The binder covers a surface of corrinoid adenosyltransferase made up of helices, a short stretch of strand and a loop rich in serine and proline. It is a 63-residue minibinder that meets the target mainly through its third and fourth helices. All structures and effects on binding described here are computed rather than measured.

Target: MKIYTKTGDEGKTSLVGGKRVPKNHPRVMAYGDIDELISWIGLLRAGLPEHDYELRRIQCALMNGSAHIAAEDSSKPLPAFPEEDIAWIEGQIDKMTQTIPEQKAFVLPSGPREAALCHVARTVCRRCERSSIAIGGQQGEDVRKTVKYINRLSDYLFTLARYVTNAKGLVEDFWLP

Starting binder: GETEPKRAAKAFADDPRVRAAFADSGLGAFLDFLRDLADDEDDDGDDEVLRQLLWVFSRIAHR

The two are predicted to dock like this:
């Protein structure tokens, strides 16, 4: 299979419902944003080998969610979004939270390189949530679960940034209004 | 009949390297879904879904 396709060369992408659509169509933007998020998490995996298992699992869940967004109009049911991963990521947040100091104020998105990258991924993750909501209409159950997962993932990335900073013995940069 | 998206989806889903990558990622059921969708040559209504899924899934083949 060729890695490139010719259908994108004209500034347009595949048709939705049998019509060609612009690349800024809300559904295309949503799964395009998720593709970017998966790539940022890939960069995090390179810098955080001790978290590789969790980050890879997150990438797989995001690919699952992206497929549901892309194929919501399918006449046949897709394999379900793994709902257990929502509980799993919440558990990961809770586990890391137990090992880091109480948050006294807003945290400026900084710290060591890997923590700063977590914050970049977090903001991309928040854009994924917005672009997924922007599709509008009545979304199927697995798309709604994907949006919920993306919401939790932004909290996970925030917590991971704090976790990494504290594991290095560094002080977080608190901002008081 | 067999449209271009169906042909491309079958070629993608039947590629042993793709199968291995999806199995390693726990996503093999999506290849089965893609293949089943492509096998329905009497219904072109899902051809756009096939195109979109192929775009999404091409990222996994790099990983």
């Amino acid at each position: 299979m060729k890695i490139y396709t010719k259908t994108g060369d004209e500034g347009k992408t595949s048709l939705v419902g049998g019509k060609r659509v612009p690349k800024n169509h809300p559904r295309v933007m949503a799964y395009g944003d998720i593709d970017e998020l998966i790539s940022w998490i890939g960069l995090l995996r390179a810098g955080l080998p001790e978290h590789d298992y969790e980050l890879r699992r997150i990438q797989c869940a995001l690919m699952n969610g992206s497929a549901h967004i892309a194929a919501e109009d399918s006449s046949k049911p897709l394999p379900a979004f793994p709902e257990e991963d929502i509980a799993w990521i919440e558990g990961q947040i809770d586990k890391m939270t137990q090992t880091i100091p109480e948050q006294k104020a807003f945290v400026l998105p900084s710290g060591p390189r890997e923590a700063a990258l977590c914050h970049v991924a977090r903001t991309v993750c928040r854009r994924c949530e917005r672009s997924s909501i922007a599709i509008g209409g009545q979304q199927g159950e697995d798309v709604r679960k994907t949006v919920k997962y993306i919401n939790r993932l932004s909290d996970y990335l925030f917590t991971l940034a704090r976790y990494v900073t504290n594991a290095k013995g560094l002080v977080e940069d608190f901002w008081l209004p | 009949g067999e449209t271009e998206p169906k042909r491309a989806a079958k070629a993608f889903a039947d590629d042993p390297r793709v199968r291995a990558a999806f199995a390693d990622s726990g996503l093999g059921a999506f290849l089965d879904f893609l293949r089943d969708l492509a096998d329905d040559e009497d219904d072109d209504g899902d051809d756009e879904v096939l195109r979109q899924l192929l775009w999404v899934f091409s990222r996994i083949a790099h990983r």

Each variant is built on and compared with the template, the best design so far, which at first is the starting binder.

With R51→N/Q52→F, the binder is predicted to underperform the template. In helix 4, R51 rests against target S14 and Q52 against target Y31. The variant cannot be placed reliably on the target, so the fate of these contacts is unknown.

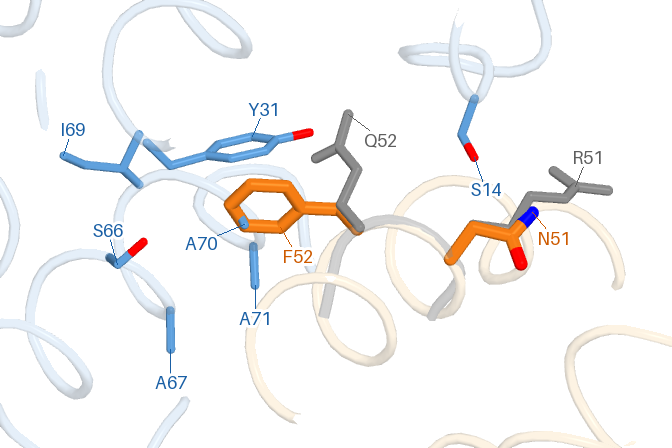
R51→N/Q52→F overlaid on the template's pose near target S14, Y31 and A70, with old side chains gray, new ones orange and target residues blue. Only one of the repeated predictions is pictured each time, with dashes for its possible hydrogen bonds; the text goes by what most predictions agree on, which may be fewer bonds.

What D43→N/Q52→R does to predicted binding is improve it greatly. Loop residue 43, previously without a steady partner, now hydrogen-bonds to target S75. R52 keeps the contact with target Y31 and adds packing on S14 and A70, hydrogen bonds to the L15 and A70 backbones and a salt bridge with D73. Arginine's reach and charge probably suit these scattered oxygen atoms, although neither substitution is tested alone. Both enter the template.

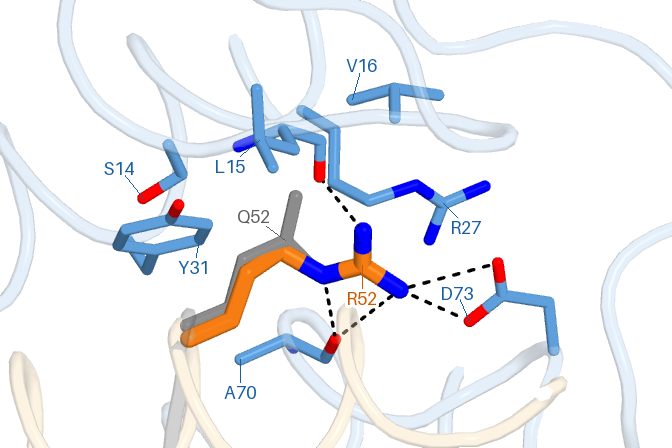
Q52→R among target S14, L15, Y31, A70 and D73.

For A23→K/F33→W, the computed verdict is an impaired binder. Position 23 makes no steady target contact with either side chain. In helix 3, F33 lies along target K76 to P79. The larger W33 trades target K76 for S74 and hydrogen-bonds to the P77 backbone, but binder L27 and D40 lose their packing on target M63 and K76, respectively.

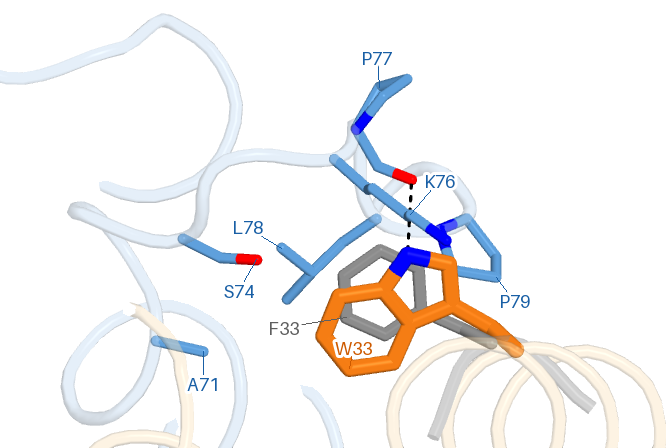
F33→W beside target S74 and K76 to P79.

Predicted binding under S25→A/F33→W/V49→P is severely impaired, and no dependable complex emerges. Binder S25 only grazes the target, whereas V49 sits against target A71, D73 and S74. Proline, which lacks a backbone NH, may disturb helix 4, but its effect cannot be separated from the others.

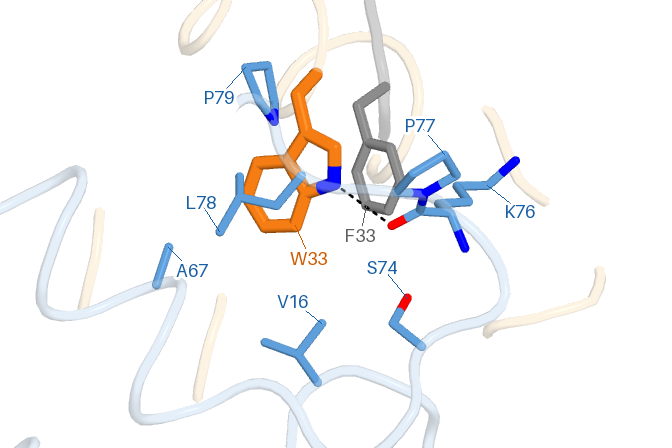
F33→W near target K76, P77, L78 and P79.

Once F30→I is introduced, the binder is expected to become much weaker. From helix 3, F30 spans target N64, A67, H68, L78 and P79, bridging a helix and the adjoining loop. The isoleucine variant has no well-defined placement, suggesting that a β-branched side chain cannot stand in for the flat ring.

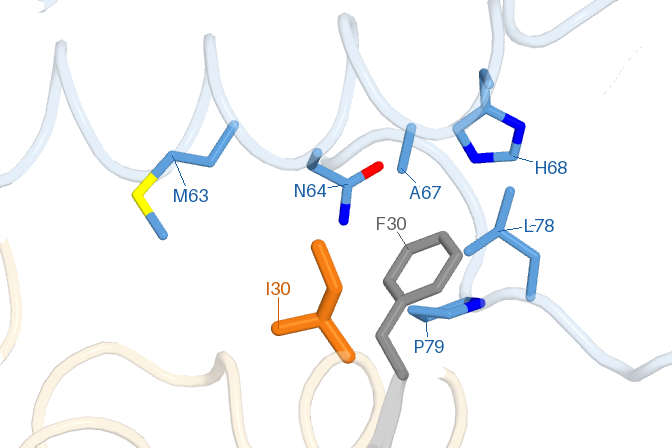
F30→I among target N64, A67, H68, L78 and P79.

The E48→V/V49→T variant falls short of the template in the predictions. Binder E48 packs against target L15 and hydrogen-bonds to its backbone, while V48 finds no steady partner. T49 retains target A71 and S74 but not D73. Binder R52 also loses its hydrogen bond to target L15, so weaker anchoring on the strand is a plausible cause.

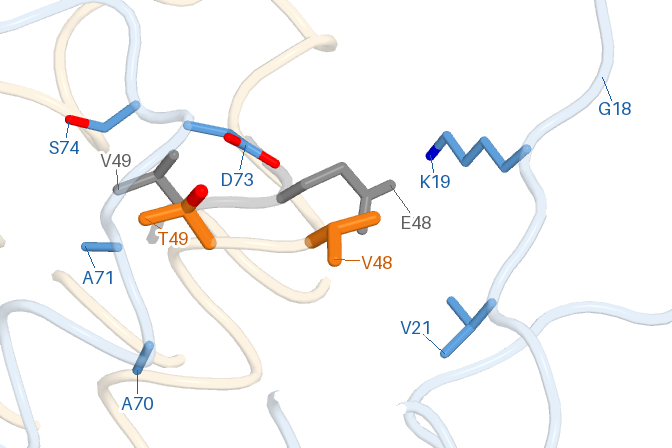
E48→V/V49→T near target K19, A71, D73 and S74.

The effect of R52→K is to reduce predicted binding. Lysine preserves the salt bridge with target D73 and the hydrogen bond to A70, but gives up Y31 and the L15 backbone. Positive charge alone therefore seems insufficient: arginine's flat guanidinium group offers more packing surface and donates hydrogen bonds over a wider span.

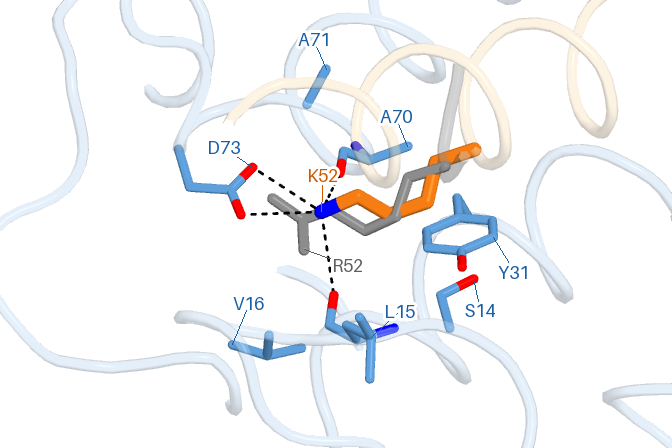
R52→K among target S14, L15, Y31, A70 and D73.

The modelled verdict on F30→V/R63→A is a greatly impaired binder. Of the ring's partners, V30 keeps only target N64. At the binder's C terminus, alanine removes a salt bridge with target D35 and a hydrogen bond to S39. Either loss could matter, though the result agrees with that of isoleucine at position 30.

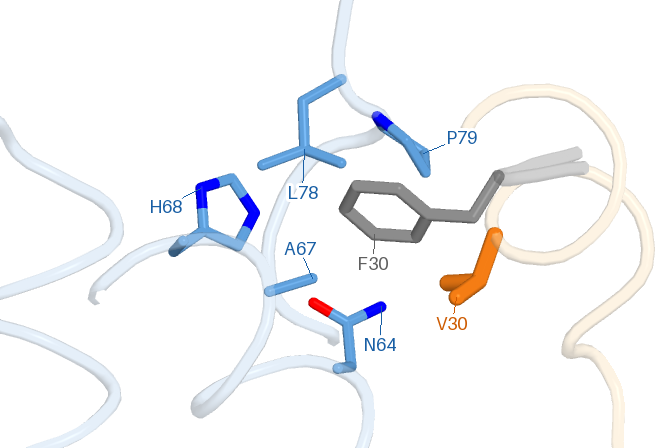
F30→V near target N64, A67, L78 and P79.

Binding under D40→Y/E48→Q/W55→L is predicted to be far poorer. In the template, D40 forms a salt bridge with target K76, E48 engages target L15, and W55 covers target Y31 and G32. Two charges and a large ring disappear together, and without a trustworthy model of the complex their shares remain unresolved.

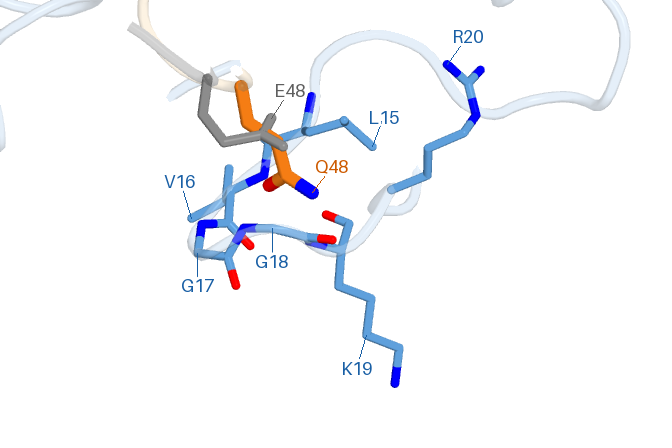
E48→Q overlaid on the template's pose beside target L15 to R20.

On receiving A8→G/R52→M/L53→I, the binder becomes much weaker in the calculations, and its position is uncertain. Methionine cannot reproduce the polar bonds of R52, which is one likely cost. However, L53 normally fits against target A67 and A71, and glycine could loosen helix 1, where A8 only brushes target M1.

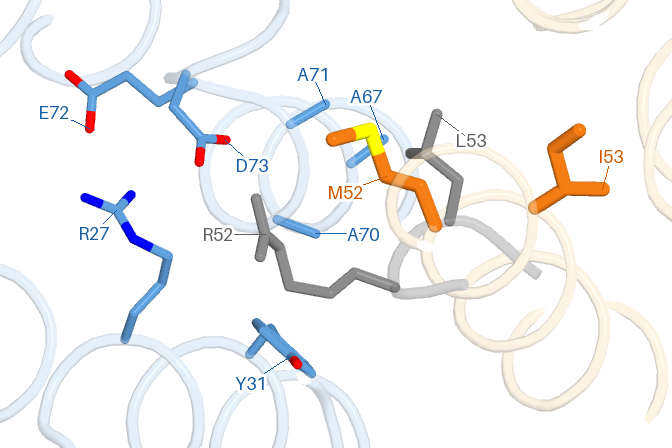
R52→M/L53→I overlaid on the template's pose near target Y31, A67, A71 and D73.

Carrying E48→W alone, the binder is predicted to underperform the template by a wide margin. No convincing bound arrangement is found. The bulky indole may fit poorly where glutamate meets the backbone of target L15, and it also removes a negative charge.

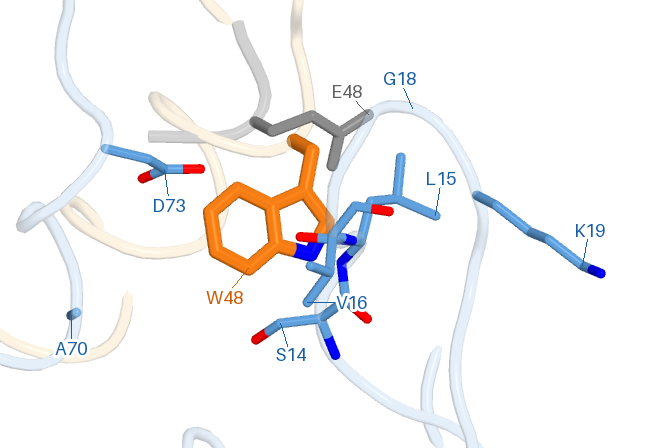
E48→W overlaid on the template's pose near target S14, L15, V16 and K19.

What F33→W/W55→F does to modelled binding is reduce it. W33 again gains a hydrogen bond to the target P77 backbone while leaving K76. The smaller F55 holds target Y31 but no longer reaches G32. The effects are not separated, but the extra hydrogen bond again comes without a net gain.

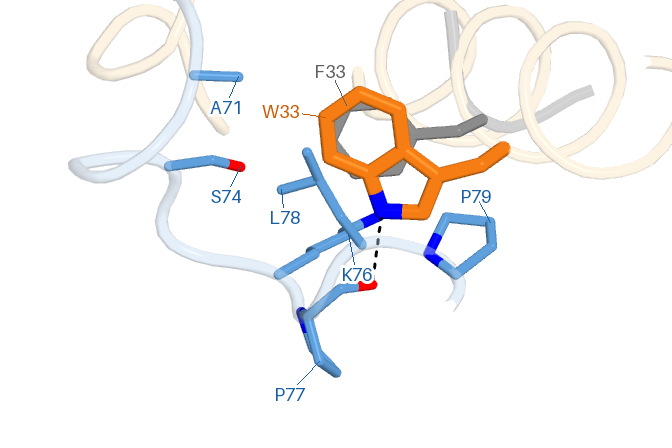
F33→W alongside target S74, K76, P77 and L78.

For F33→N/D46→N/V56→I, the prediction is a severely impaired binder with no reliable placement. The substitutions remove the ring lying on target K76 to P79, neutralize the aspartate bonded to target S75, and enlarge the valine that contacts target Y31 and S66. Any of these could contribute.

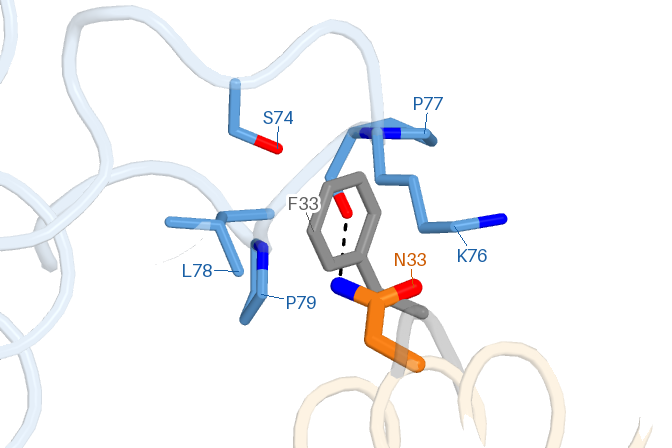
F33→N beside target S74 and K76 to P79.

Predicted binding under F30→H is improved. Histidine gives up the packing on target A67 and H68, but stays against N64 and L78 and adds a hydrogen bond to N64. Taken with the isoleucine and valine variants, this suggests that the site prefers a flat ring, especially one with a polar edge for the asparagine amide. H30 is carried forward.

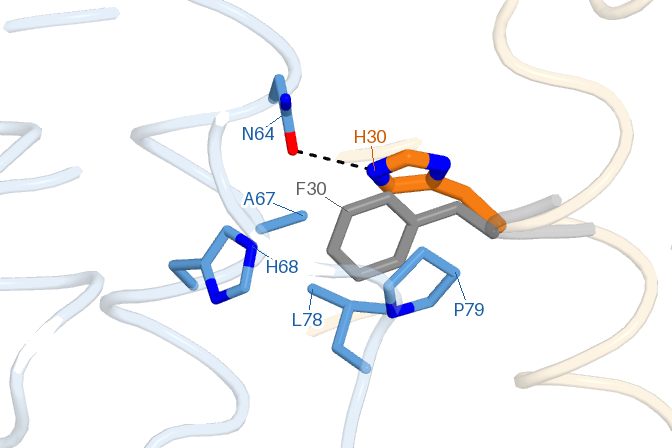
F30→H among target N64, H68, L78 and P79.

Once S25→A/L27→F/I60→F is introduced, the binder is expected to become tighter. L27 and I60 each touch target M63. Both phenylalanines keep that contact and extend to target C60, with F27 also reaching N64. Binder V56 and F57 now meet target M63 too, while position 25 remains marginal. Fuller burial of the two sulfur-containing side chains plausibly explains the gain, though no single substitution can be credited. All three join the template.

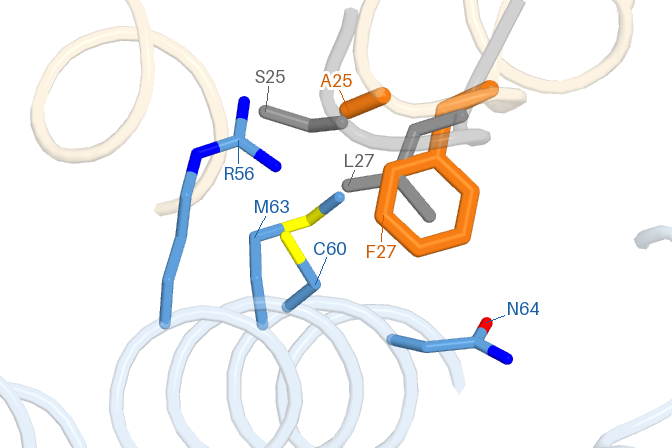
S25→A/L27→F near target R56, C60, M63 and N64.

With A25→W/R52→V, the binder is computed to underperform the template. W25 gains packing on target C60. V52 still touches target Y31 and A70, but cannot form the salt bridge with D73 or the hydrogen bond to the A70 backbone. The added nonpolar contact apparently does not make up for these losses.

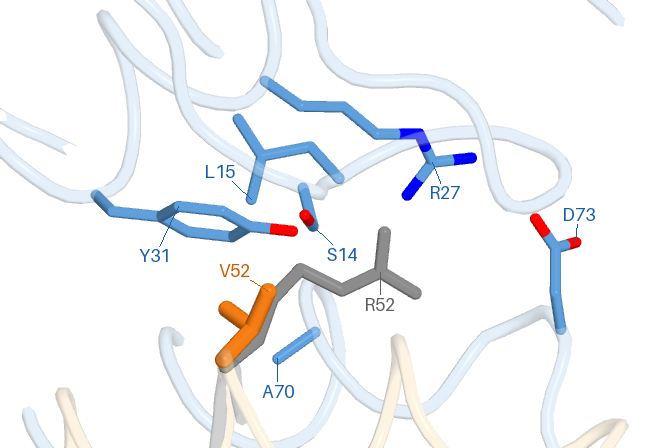
R52→V among target R27, Y31, A70 and D73.

The effect of D46→L is a large drop in predicted binding. From helix 4, D46 hydrogen-bonds to both the backbone and side chain of target S75. Leucine can make neither bond and has no steady contact, which points to the aspartate as an anchor for the target loop.

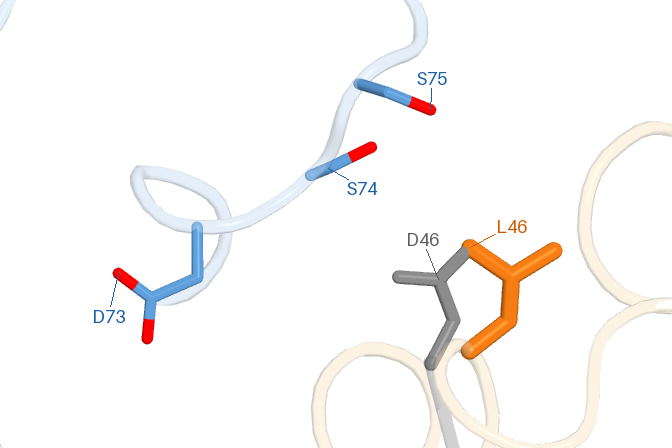
D46→L beside target D73, S74 and S75.

The computed verdict on A25→M/F57→L is an impaired binder. M25 gains contact with target C60, but L57 only skims target M63 and A67, where the phenyl ring packs. Binder L53 and V56 also lose target A71 and M63, respectively, suggesting looser packing along helix 4.

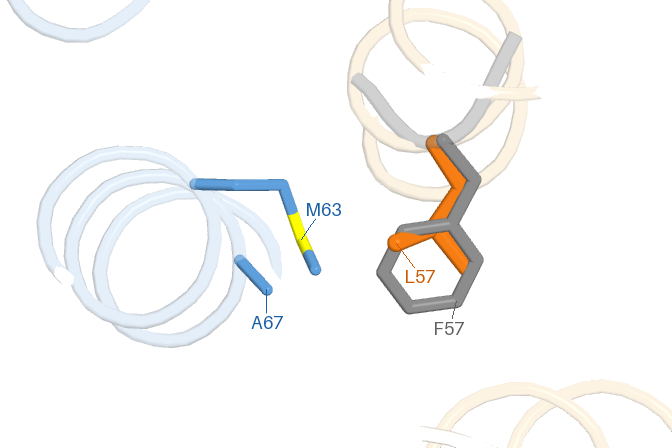
F57→L facing target M63 and A67.

Binding under F57→V is predicted to be severely impaired. Valine makes no steady contact with target M63 or A67, the binder shifts, and the salt bridge from binder D24 to target R56 is lost. As with leucine, a smaller side chain seems unable to fill the space that seats helix 4.

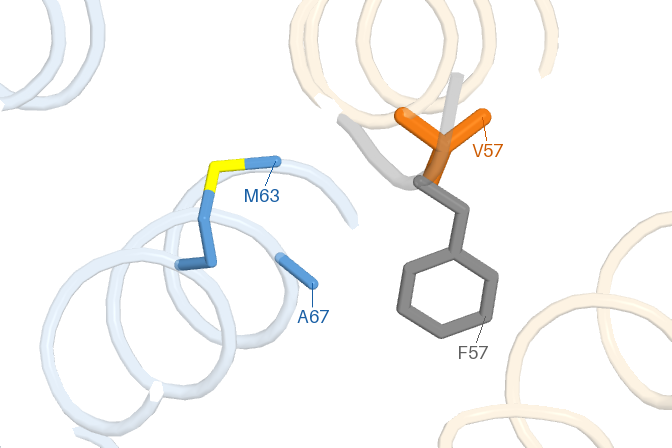
F57→V facing target M63 and A67.

The best design overall carries S25→A/L27→F/F30→H/D43→N/Q52→R/I60→F. It is predicted to bind far better than the starting binder, and its interface is modelled with confidence.

Final binder: GETEPKRAAKAFADDPRVRAAFADAGFGAHLDFLRDLADDEDNDGDDEVLRRLLWVFSRFAHR

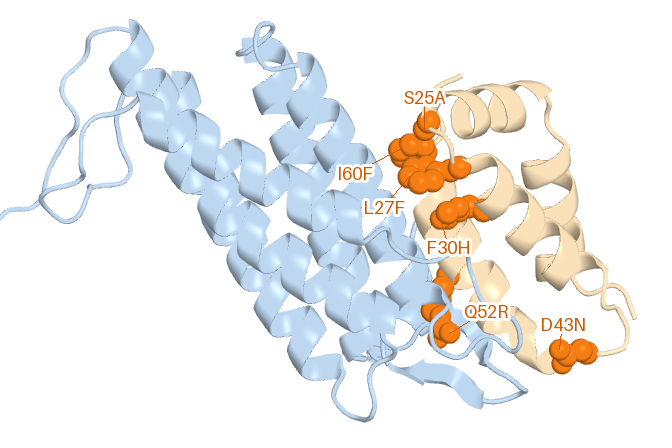
The final complex, with the target pale blue, the binder pale orange and side chains that differ from the start as orange spheres.

For this target, the predictions favor a nonpolar core bordered by specific polar bonds. Binder F27, F57 and F60 gather around target M63 and its neighbours C60 and A67, while V49, L53, W55 and V56 extend the packing toward target A71 and Y31. Position 30 does best with a flat ring that can hydrogen-bond to target N64, and F33 lies along the target loop. The best-supported polar anchors are arginine at 52, for target D73 and nearby backbone, and aspartate at 46, for target S75. Glutamate at 48 is also favored over the replacements tried, although it has no steady contact in the final model. Binder D24 and R59 add salt bridges with target R56 and D35, respectively, but are not tested by substitution.

The predictions disfavor β-branched residues at 30, smaller side chains at 57, leucine at 46, tryptophan at 48 and even the conservative lysine at 52. Tryptophan at 33 and large residues at 25 appear only in poorer variants, always with other substitutions, so the case against them is less certain.